The target is the single-stranded DNA-binding protein from Alphaproteobacteria.

Target sequence: MRISKGKRGFKPTPETIFQSLTLAHDGRSFQGNFDMNRFTLLGNLGSDAAIHSKTNANGEDYEFAMLNLAVTTPEGQGKTRTDWFSIAVFQPHLVDLMKKYGTKGKKLLVEGEMVRSTEGEGEDRRDITKFRIGYGGIIQLLSPSNNASSSEA

Starting binder sequence: DRARRELRRFLRTAALVLAAIEDEEDRVETARLSFIDLPYILRHLRFSPREGRRAVARLRAIARAAGLDGEEQRRLFRREARRLLREVFGE

In silico complex, binder last:
């Protein structure tokens, strides 16, 4: 009855190793809290960063930026696809970076979080996924020419 | 410490990006742009001048590890480091 021989199905993947190192490096307790919410995108701004002003519930003005990031990937048969991501930037220092350097065509690596939001009323209500660069988010400027995103064979 | 983790994440990402860039001119320019990115992080996280100099030294070491270790390149990044520290700390 006892067949204790494990299969060879436990080979770690790079993602598994990376996640383990990230969690251990963070130094947090892992009992009962293992969730992760992160995106990473590398692409080009399709337009200048749009800077918006709003007022919070305390009457304080704040700025945020909206990015329209074009990410082009292979689709097969020699074709590519371009996906457009609308990304909200809420960290003030990254808003300031986008005000000065967030021009059309700029190549960016961005990291942030996804949130679910309900928009519309009644029958027009829908759940959408929003991309935002909040606490702990990253924007890095890249050279727009022959960087690693070039897929030349 | 949150500030240190955010800076660490930025530097780790910069290292990964530079390692992935095959073209040296693109790699040099991207490294230079990292010196434009970094002051926004240092100012936001309210790092001391000593911590700022340490972060800059790490970014320069990252560039060298990415093969950007020629005399002209070292001089470029030293100039960028000086400009950065002046911009953030008034030095």
């Amino acid at each position: 009855m006892r067949i204790s021989k494990g299969k060879r199905g436990f080979k770690p993947t790079p993602e598994t190793i990376f996640q383990s190192l990230t969690l251990a490096h963070d130094g947090r307790s892992f009992q009962g809290n293992f969730d992760m919410n992160r995106f990473t995108l590398l692409g080009n701004l399709g337009s200048d960063a749009a800077i918006h002003s709003k007022t919070n519930a305390n009457g304080e003005d704040y700025e945020f930026a909206m990015l329209n990031l074009a990410v082009t990937t292979p689709e097969g048969q020699g074709k590519t696809r371009t996906d457009w991501f609308s990304i909200a930037v809420f960290q003030p220092h990254l808003v300031d970076l986008m005000k000065k350097y967030g021009t059309k065509g700029k190549k960016l690596l961005v990291e942030g979080e996804m949130v679910r939001s309900t928009e519309g009323e009644g029958e027009d209500r829908r759940d959408i996924t929003k991309f935002r660069i909040g606490y702990g988010g990253i924007i890095q400027l890249l050279s727009p020419s022959n960087n690693a995103s070039s897929s030349e064979a | 410490d949150r500030a240190r983790r955010e800076l660490r994440r930025f530097l780790r990402t910069a290292a990964l990006v530079l390692a992935a860039i095959e073209d040296e001119e693109d790699r040099v320019e991207t490294a230079r742009l990292s010196f434009i990115d970094l002051p926004y992080i240092l100012r936001h996280l309210r790092f001391s001048p000593r911590e700022g100099r340490r972060a800059v030294a790490r970014l320069r070491a990252i560039a060298r590890a990415a093969g950007l270790d020629g005399e002209e390149q070292r001089r470029l990044f030293r100039r960028e480091a000086r400009r950065l520290l002046r911009e953030v700390f008034g030095e």

All structures and effects on binding described here are computed predictions, not measurements.

## Round 1: Tyr40Phe

The model's output for Tyr40Phe is essentially unaltered binding to the target. Tyr40, in the binder's second helix, rests against Asp96, Leu97 and Tyr101 of a target helix. Phenylalanine keeps these contacts and adds one with the target's Lys100, while the pose shifts and the binder's His44 gains a hydrogen bond to Asp96. The two side chains differ only by a hydroxyl group, so the ring appears to be what this site uses. The starting design remains the baseline.

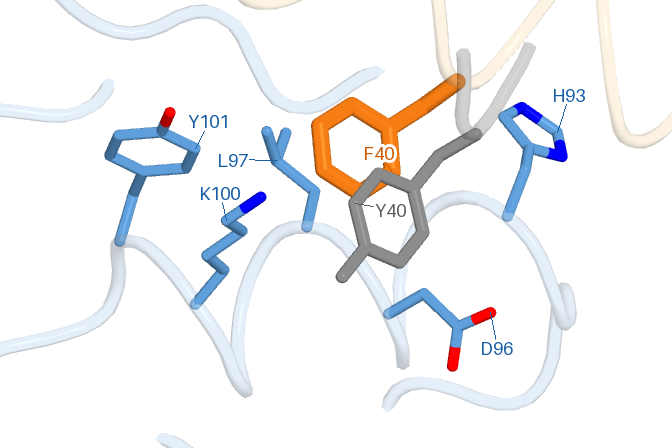
Tyr40Phe beside the target's Asp96, Leu97, Lys100 and Tyr101, with the old side chain in gray, the new one in orange and target residues in blue. In every panel, a dashed line is a polar contact in that particular model; a bond that most other predictions lack is treated as absent in the text.

## Round 2: His44Gln

Predicted binding to the target under His44Gln is impaired. His44 lies one turn further along the second helix and touches the target's His93. Glutamine still reaches His93, and the binder's Arg9 even gains a salt bridge to the target's Glu111, so the contacts do not account for the decline. One possibility is that a flat imidazole ring fits against His93 better than a flexible amide does. The substitution is discarded.

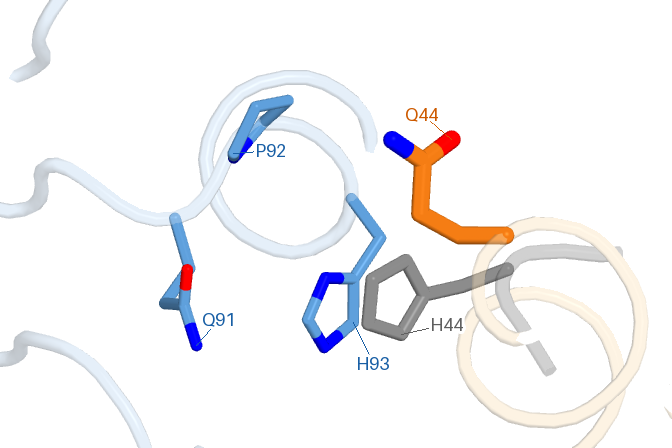
His44Gln with the target's Gln91, Pro92 and His93.

## Round 3: Arg8Lys

The complex between the target and the Arg8Lys variant is predicted to be about as tight as the baseline complex. Arg8, in the binder's first helix, only grazes the target's His25. Lysine makes no lasting contact with the target, and the pose shifts. Exchanging one long, positive side chain for another at the margin of the interface seems to cost little and offer little. The baseline keeps arginine.

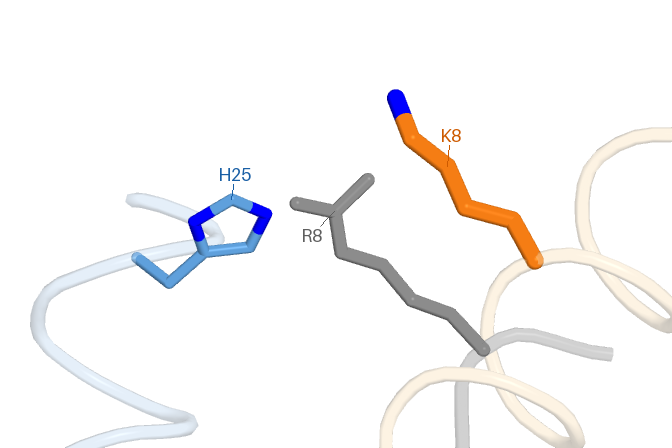
Arg8Lys with the target's His25.

## Round 4: Asp26Val

As long as Asp26Val is included, the binder is expected to fall far short of the baseline. Asp26, early in the second helix, lies along a polar loop near the target's C-terminus. It forms hydrogen bonds with Ser143 and Ser145 and with the backbone of Asn146 and Asn147. With valine in its place, the model cannot position the binder reliably.

A carboxylate is well suited to accepting hydrogen bonds from serine hydroxyls and backbone amides, whereas valine's side chain can accept none. Losing this hold on the loop is the likely cause, and Asp26 stays.

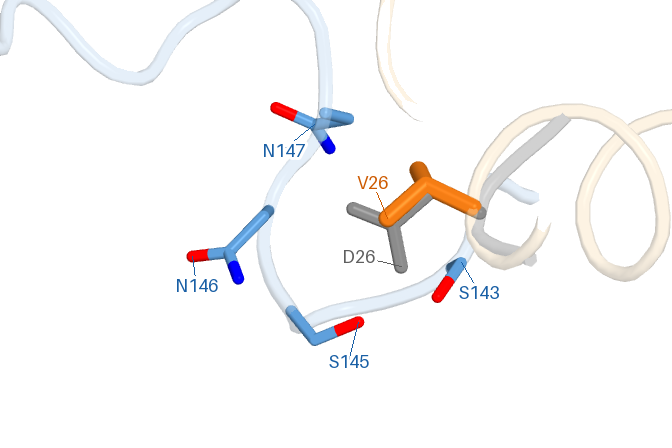
Asp26Val, with the variant laid onto the earlier design's pose, beside the target's Ser143, Ser145, Asn146 and Asn147.

## Round 5: Arg2Asn

For Arg2Asn, the model predicts impaired binding. Arg2, at the start of the first helix, leans against Tyr135 in a target loop. The shorter asparagine hardly reaches that residue. The pose also shifts, and the binder's Asp26 loses its hydrogen bond to the target's Ser145. Side-chain length probably matters here, since a long chain can lie across an aromatic ring that a short one only brushes. The baseline is unchanged.

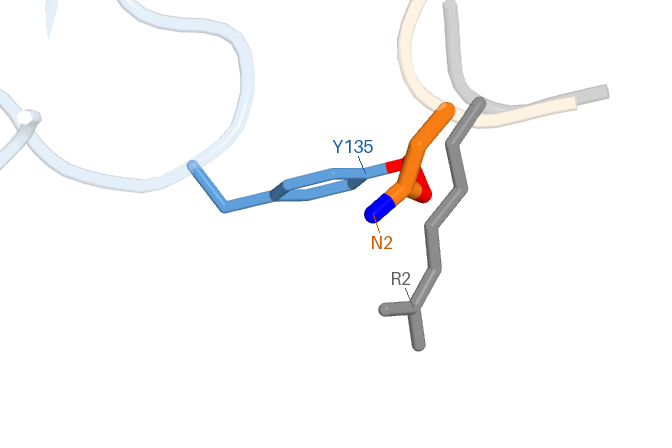
Arg2Asn with the target's Tyr135, the old binder laid onto the new pose.

## Round 6: Asp37Trp

Under Asp37Trp, computed binding is severely impaired. Asp37, midway along the second helix, touches Leu141 in a target strand and hydrogen-bonds to its backbone. The tryptophan variant has no dependable placement on the target. Exposed backbone groups on a strand favor a polar partner that can approach closely. A large, rigid indole probably both forfeits the hydrogen bond and crowds the neighboring contacts. The substitution is rejected.

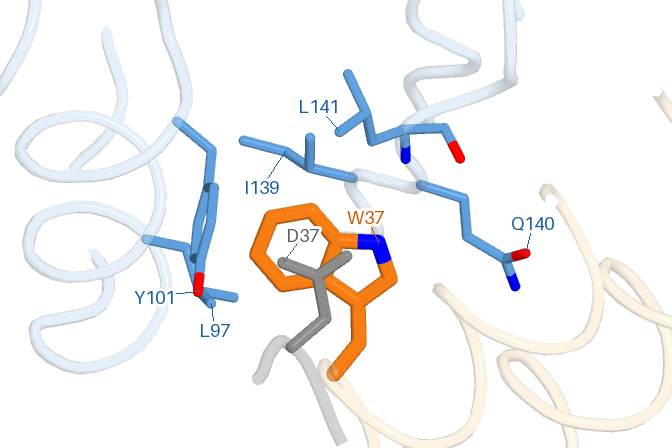
Asp37Trp with the target's Leu97, Tyr101, Ile139, Gln140 and Leu141.

## Round 7: Leu33Val

The Leu33Val variant is predicted to bind far less tightly than the baseline. Leu33, one turn before Asp37, nestles against the target's Leu141 and Leu142. With valine there, the model no longer settles on a binding arrangement.

The substitution looks conservative, but valine is shorter than leucine and branches closer to the backbone, which also makes it less favorable in a helix. The result suggests that hydrophobic character is not enough and that the side chain needs leucine's reach or shape. Leu33 is retained.

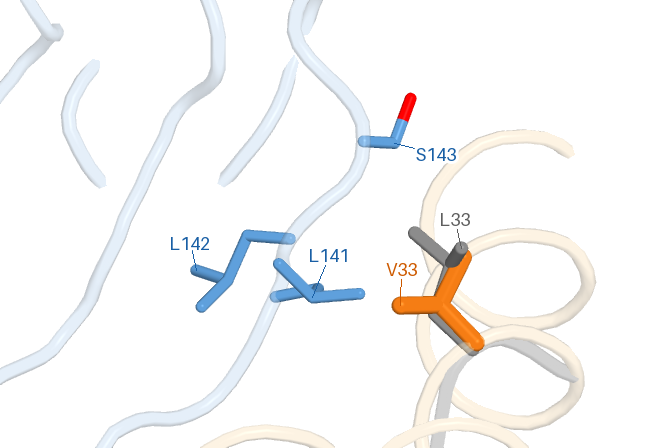
Leu33Val, with the variant laid onto the earlier design's pose, beside the target's Leu141, Leu142 and Ser143.

## Round 8: Leu45Tyr

With Leu45Tyr included, the binder is expected to outbind the baseline. Leu45, late in the second helix, has no persistent contact with the target. The longer tyrosine just reaches the target's His93, while the binder's Thr13 loses contact with the target's Leu109. An aromatic ring with a polar tip is a reasonable neighbor for a histidine and may extend the edge of the interface, although so light a touch is at most a partial explanation. The Leu45Tyr variant becomes the baseline.

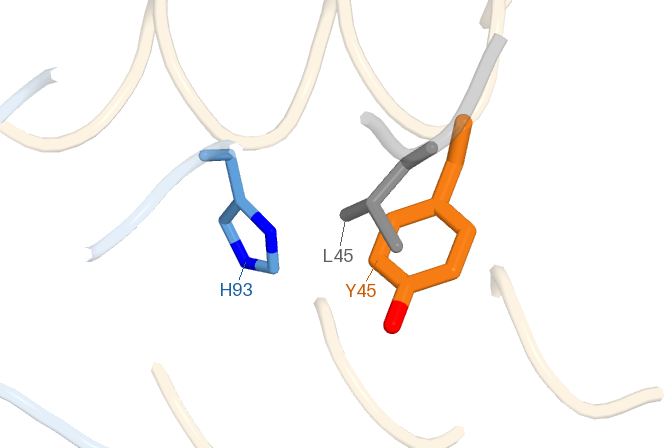
Leu45Tyr with the target's His93.

## Round 9: Tyr40Phe with Tyr45 present

Applied to the new baseline, Tyr40Phe gives essentially unaltered binding in the model. Tyr40 now touches the target's His93 as well as Asp96, Leu97 and Tyr101, and phenylalanine trades the His93 contact for one with Lys100. Elsewhere, the binder's Arg9 meets the target's Gly136, and Tyr45 forms a hydrogen bond to the target's Gln91.

These additions bring no clear advantage, so a new contact is not in itself evidence of a better design. The hydroxyl at position 40 appears dispensable in both backgrounds, but the baseline keeps tyrosine.

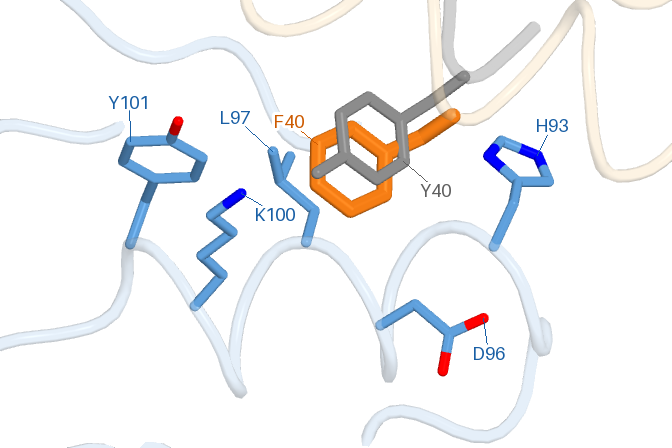
Tyr40Phe with the target's His93, Asp96, Leu97, Lys100 and Tyr101.

## Round 10: Val28Ala

Predicted binding under Val28Ala is preserved. Position 28 lies in the second helix, close in sequence to residues that meet the target, but neither valine nor alanine makes a stable contact of its own. Neighboring residues in a helix point in different directions, which probably explains why this one can be trimmed with little consequence. The substitution is not carried forward.

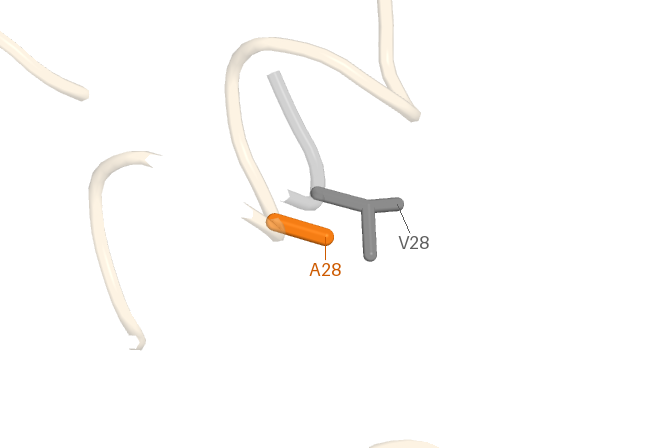
Val28Ala, with no target residue close enough to be drawn.

## Round 11: Leu16Arg

The target is predicted to bind the Leu16Arg variant more tightly than the baseline. Position 16 is in the first helix, and neither leucine nor arginine holds a consistent contact with the target. The pose shifts, and the binder's Arg2 loses a hydrogen bond that it makes to the target's Tyr135 in the baseline.

The contacts do not explain the gain. Replacing a hydrophobic side chain with a charged one may act indirectly, by changing how the binder settles onto the target. Arg16 joins Tyr45 in the baseline.

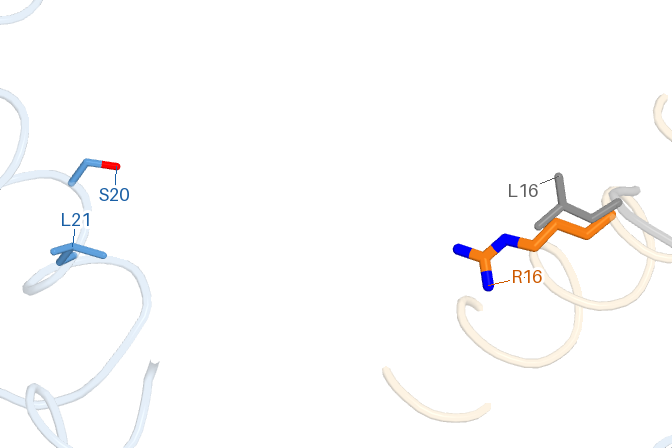
Leu16Arg with the target's Ser20 and Leu21.

## Round 12: Ile36Phe

A binder carrying Ile36Phe is expected to underperform the baseline by a wide margin. Ile36 sits against the target's Tyr101, on the same face of the second helix as Leu33 and Tyr40. Phenylalanine might seem a natural partner for a tyrosine, yet the model finds no convincing way to dock the variant. The space probably suits a compact aliphatic group and cannot take a longer, rigid ring. Ile36 stays.

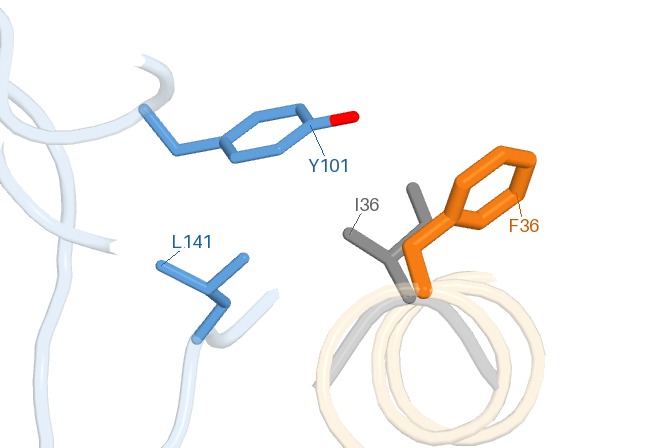
Ile36Phe, with the variant laid onto the earlier design's pose, beside the target's Tyr101 and Leu141.

## Round 13: Thr30Trp

The model's output for Thr30Trp is greatly impaired binding. Thr30, in the second helix, touches the target's Leu142 and hydrogen-bonds to the backbone of Ser143. Threonine suits such a site because it offers a methyl group and a hydroxyl on one small side chain. With tryptophan, the binder's position becomes uncertain. The indole probably cannot reproduce the short-range hydrogen bond, and its bulk may hold the helix away from the target. The substitution is discarded.

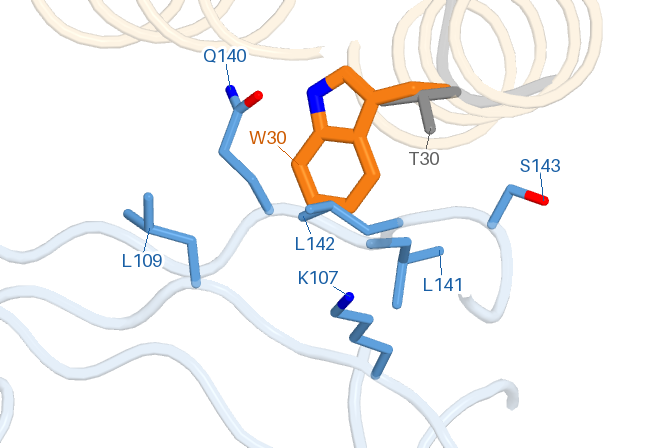
Thr30Trp, with the variant laid onto the earlier design's pose, beside the target's Leu109, Gln140, Leu141, Leu142 and Ser143.

## Round 14: Arg2Met

Modelled binding under Arg2Met is preserved. Methionine lies against the target's Tyr135, as arginine does. The comparison with round 5 is informative, although the baseline has changed in between. Asparagine and methionine both remove the positive charge, but only the longer methionine maintains the contact and the predicted binding. Position 2 therefore seems to need reach more than charge. With no clear gain, Arg2 remains in the baseline.

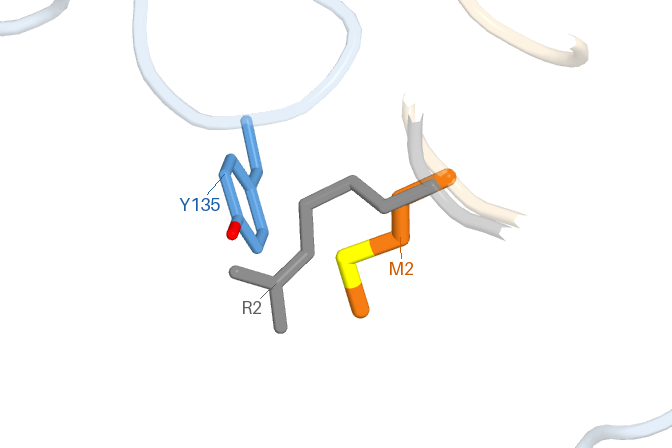
Arg2Met with the target's Tyr135.

## Round 15: Asp37Gln

The complex with the Asp37Gln variant is predicted to be tighter than the baseline complex. Aspartate touches the target's Leu141 and hydrogen-bonds to its backbone. Glutamine keeps a bond to that backbone, adds one to the backbone of Ile139 and rests against Leu97.

Around it, the binder's Ser34 gains a hydrogen bond to the target's Gln140, and Tyr45 settles against His93. The first helix gives up some contacts: Arg9 loses its hydrogen bond to the Gly136 backbone, Phe10 loses its backbone hydrogen bond to Gln140, and Thr13 leaves Ile138.

Glutamine's amide can both donate and accept hydrogen bonds, which suits the alternating NH and carbonyl groups of a strand. It is also longer than aspartate and brings no charge to a site lined with leucines. Together with round 6, this suggests that the position rewards a slim polar side chain and not simply a larger one. Asp37Gln is carried forward.

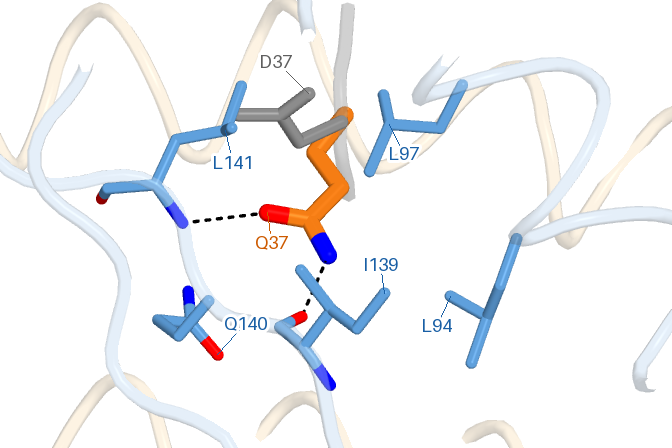
Asp37Gln with the target's Leu94, Leu97, Ile139, Gln140 and Leu141.

## The resulting design

The best design combines Leu16Arg, Asp37Gln and Leu45Tyr. Its predicted binding is far better than that of the starting design, and the model places it on the target with confidence.

Final binder sequence: DRARRELRRFLRTAARVLAAIEDEEDRVETARLSFIQLPYILRHYRFSPREGRRAVARLRAIARAAGLDGEEQRRLFRREARRLLREVFGE

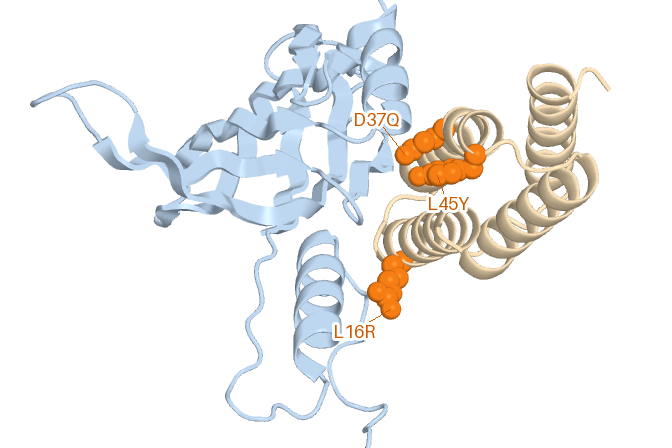
The whole final complex, with the target in pale blue, the binder in pale orange and the side chains that differ from the start as orange spheres.

## What the target asks of a binder

The predictions favor a binder whose second helix closely fits the target's strand and loop from Ile139 to Ser143. Along this stretch, they prefer aspartate at binder position 26 for Ser143, a small threonine at 30 for Leu142 and the Ser143 backbone, leucine at 33 for Leu141 and Leu142, and glutamine at 37 for the backbone of Ile139 and Leu141.

Against the target helix from Pro92 to Tyr101, they favor a compact isoleucine at binder position 36, either tyrosine or phenylalanine at 40, histidine over glutamine at 44, and tyrosine over leucine at 45. In the first helix, position 2 does best with a long side chain that reaches the target's Tyr135, and arginine is preferred to leucine at 16 for reasons that remain unclear. The binder's Arg9, Phe10, Thr13 and Val17 also meet the target between Gly136 and Leu142, but their preferences are untested. Positions 8 and 28 tolerate the modest changes tried.

The changes to avoid, according to the predictions, are bulky aromatic rings at 30, 36 or 37, the loss of hydrogen bonding at 26, and shorter side chains at 2 or 33.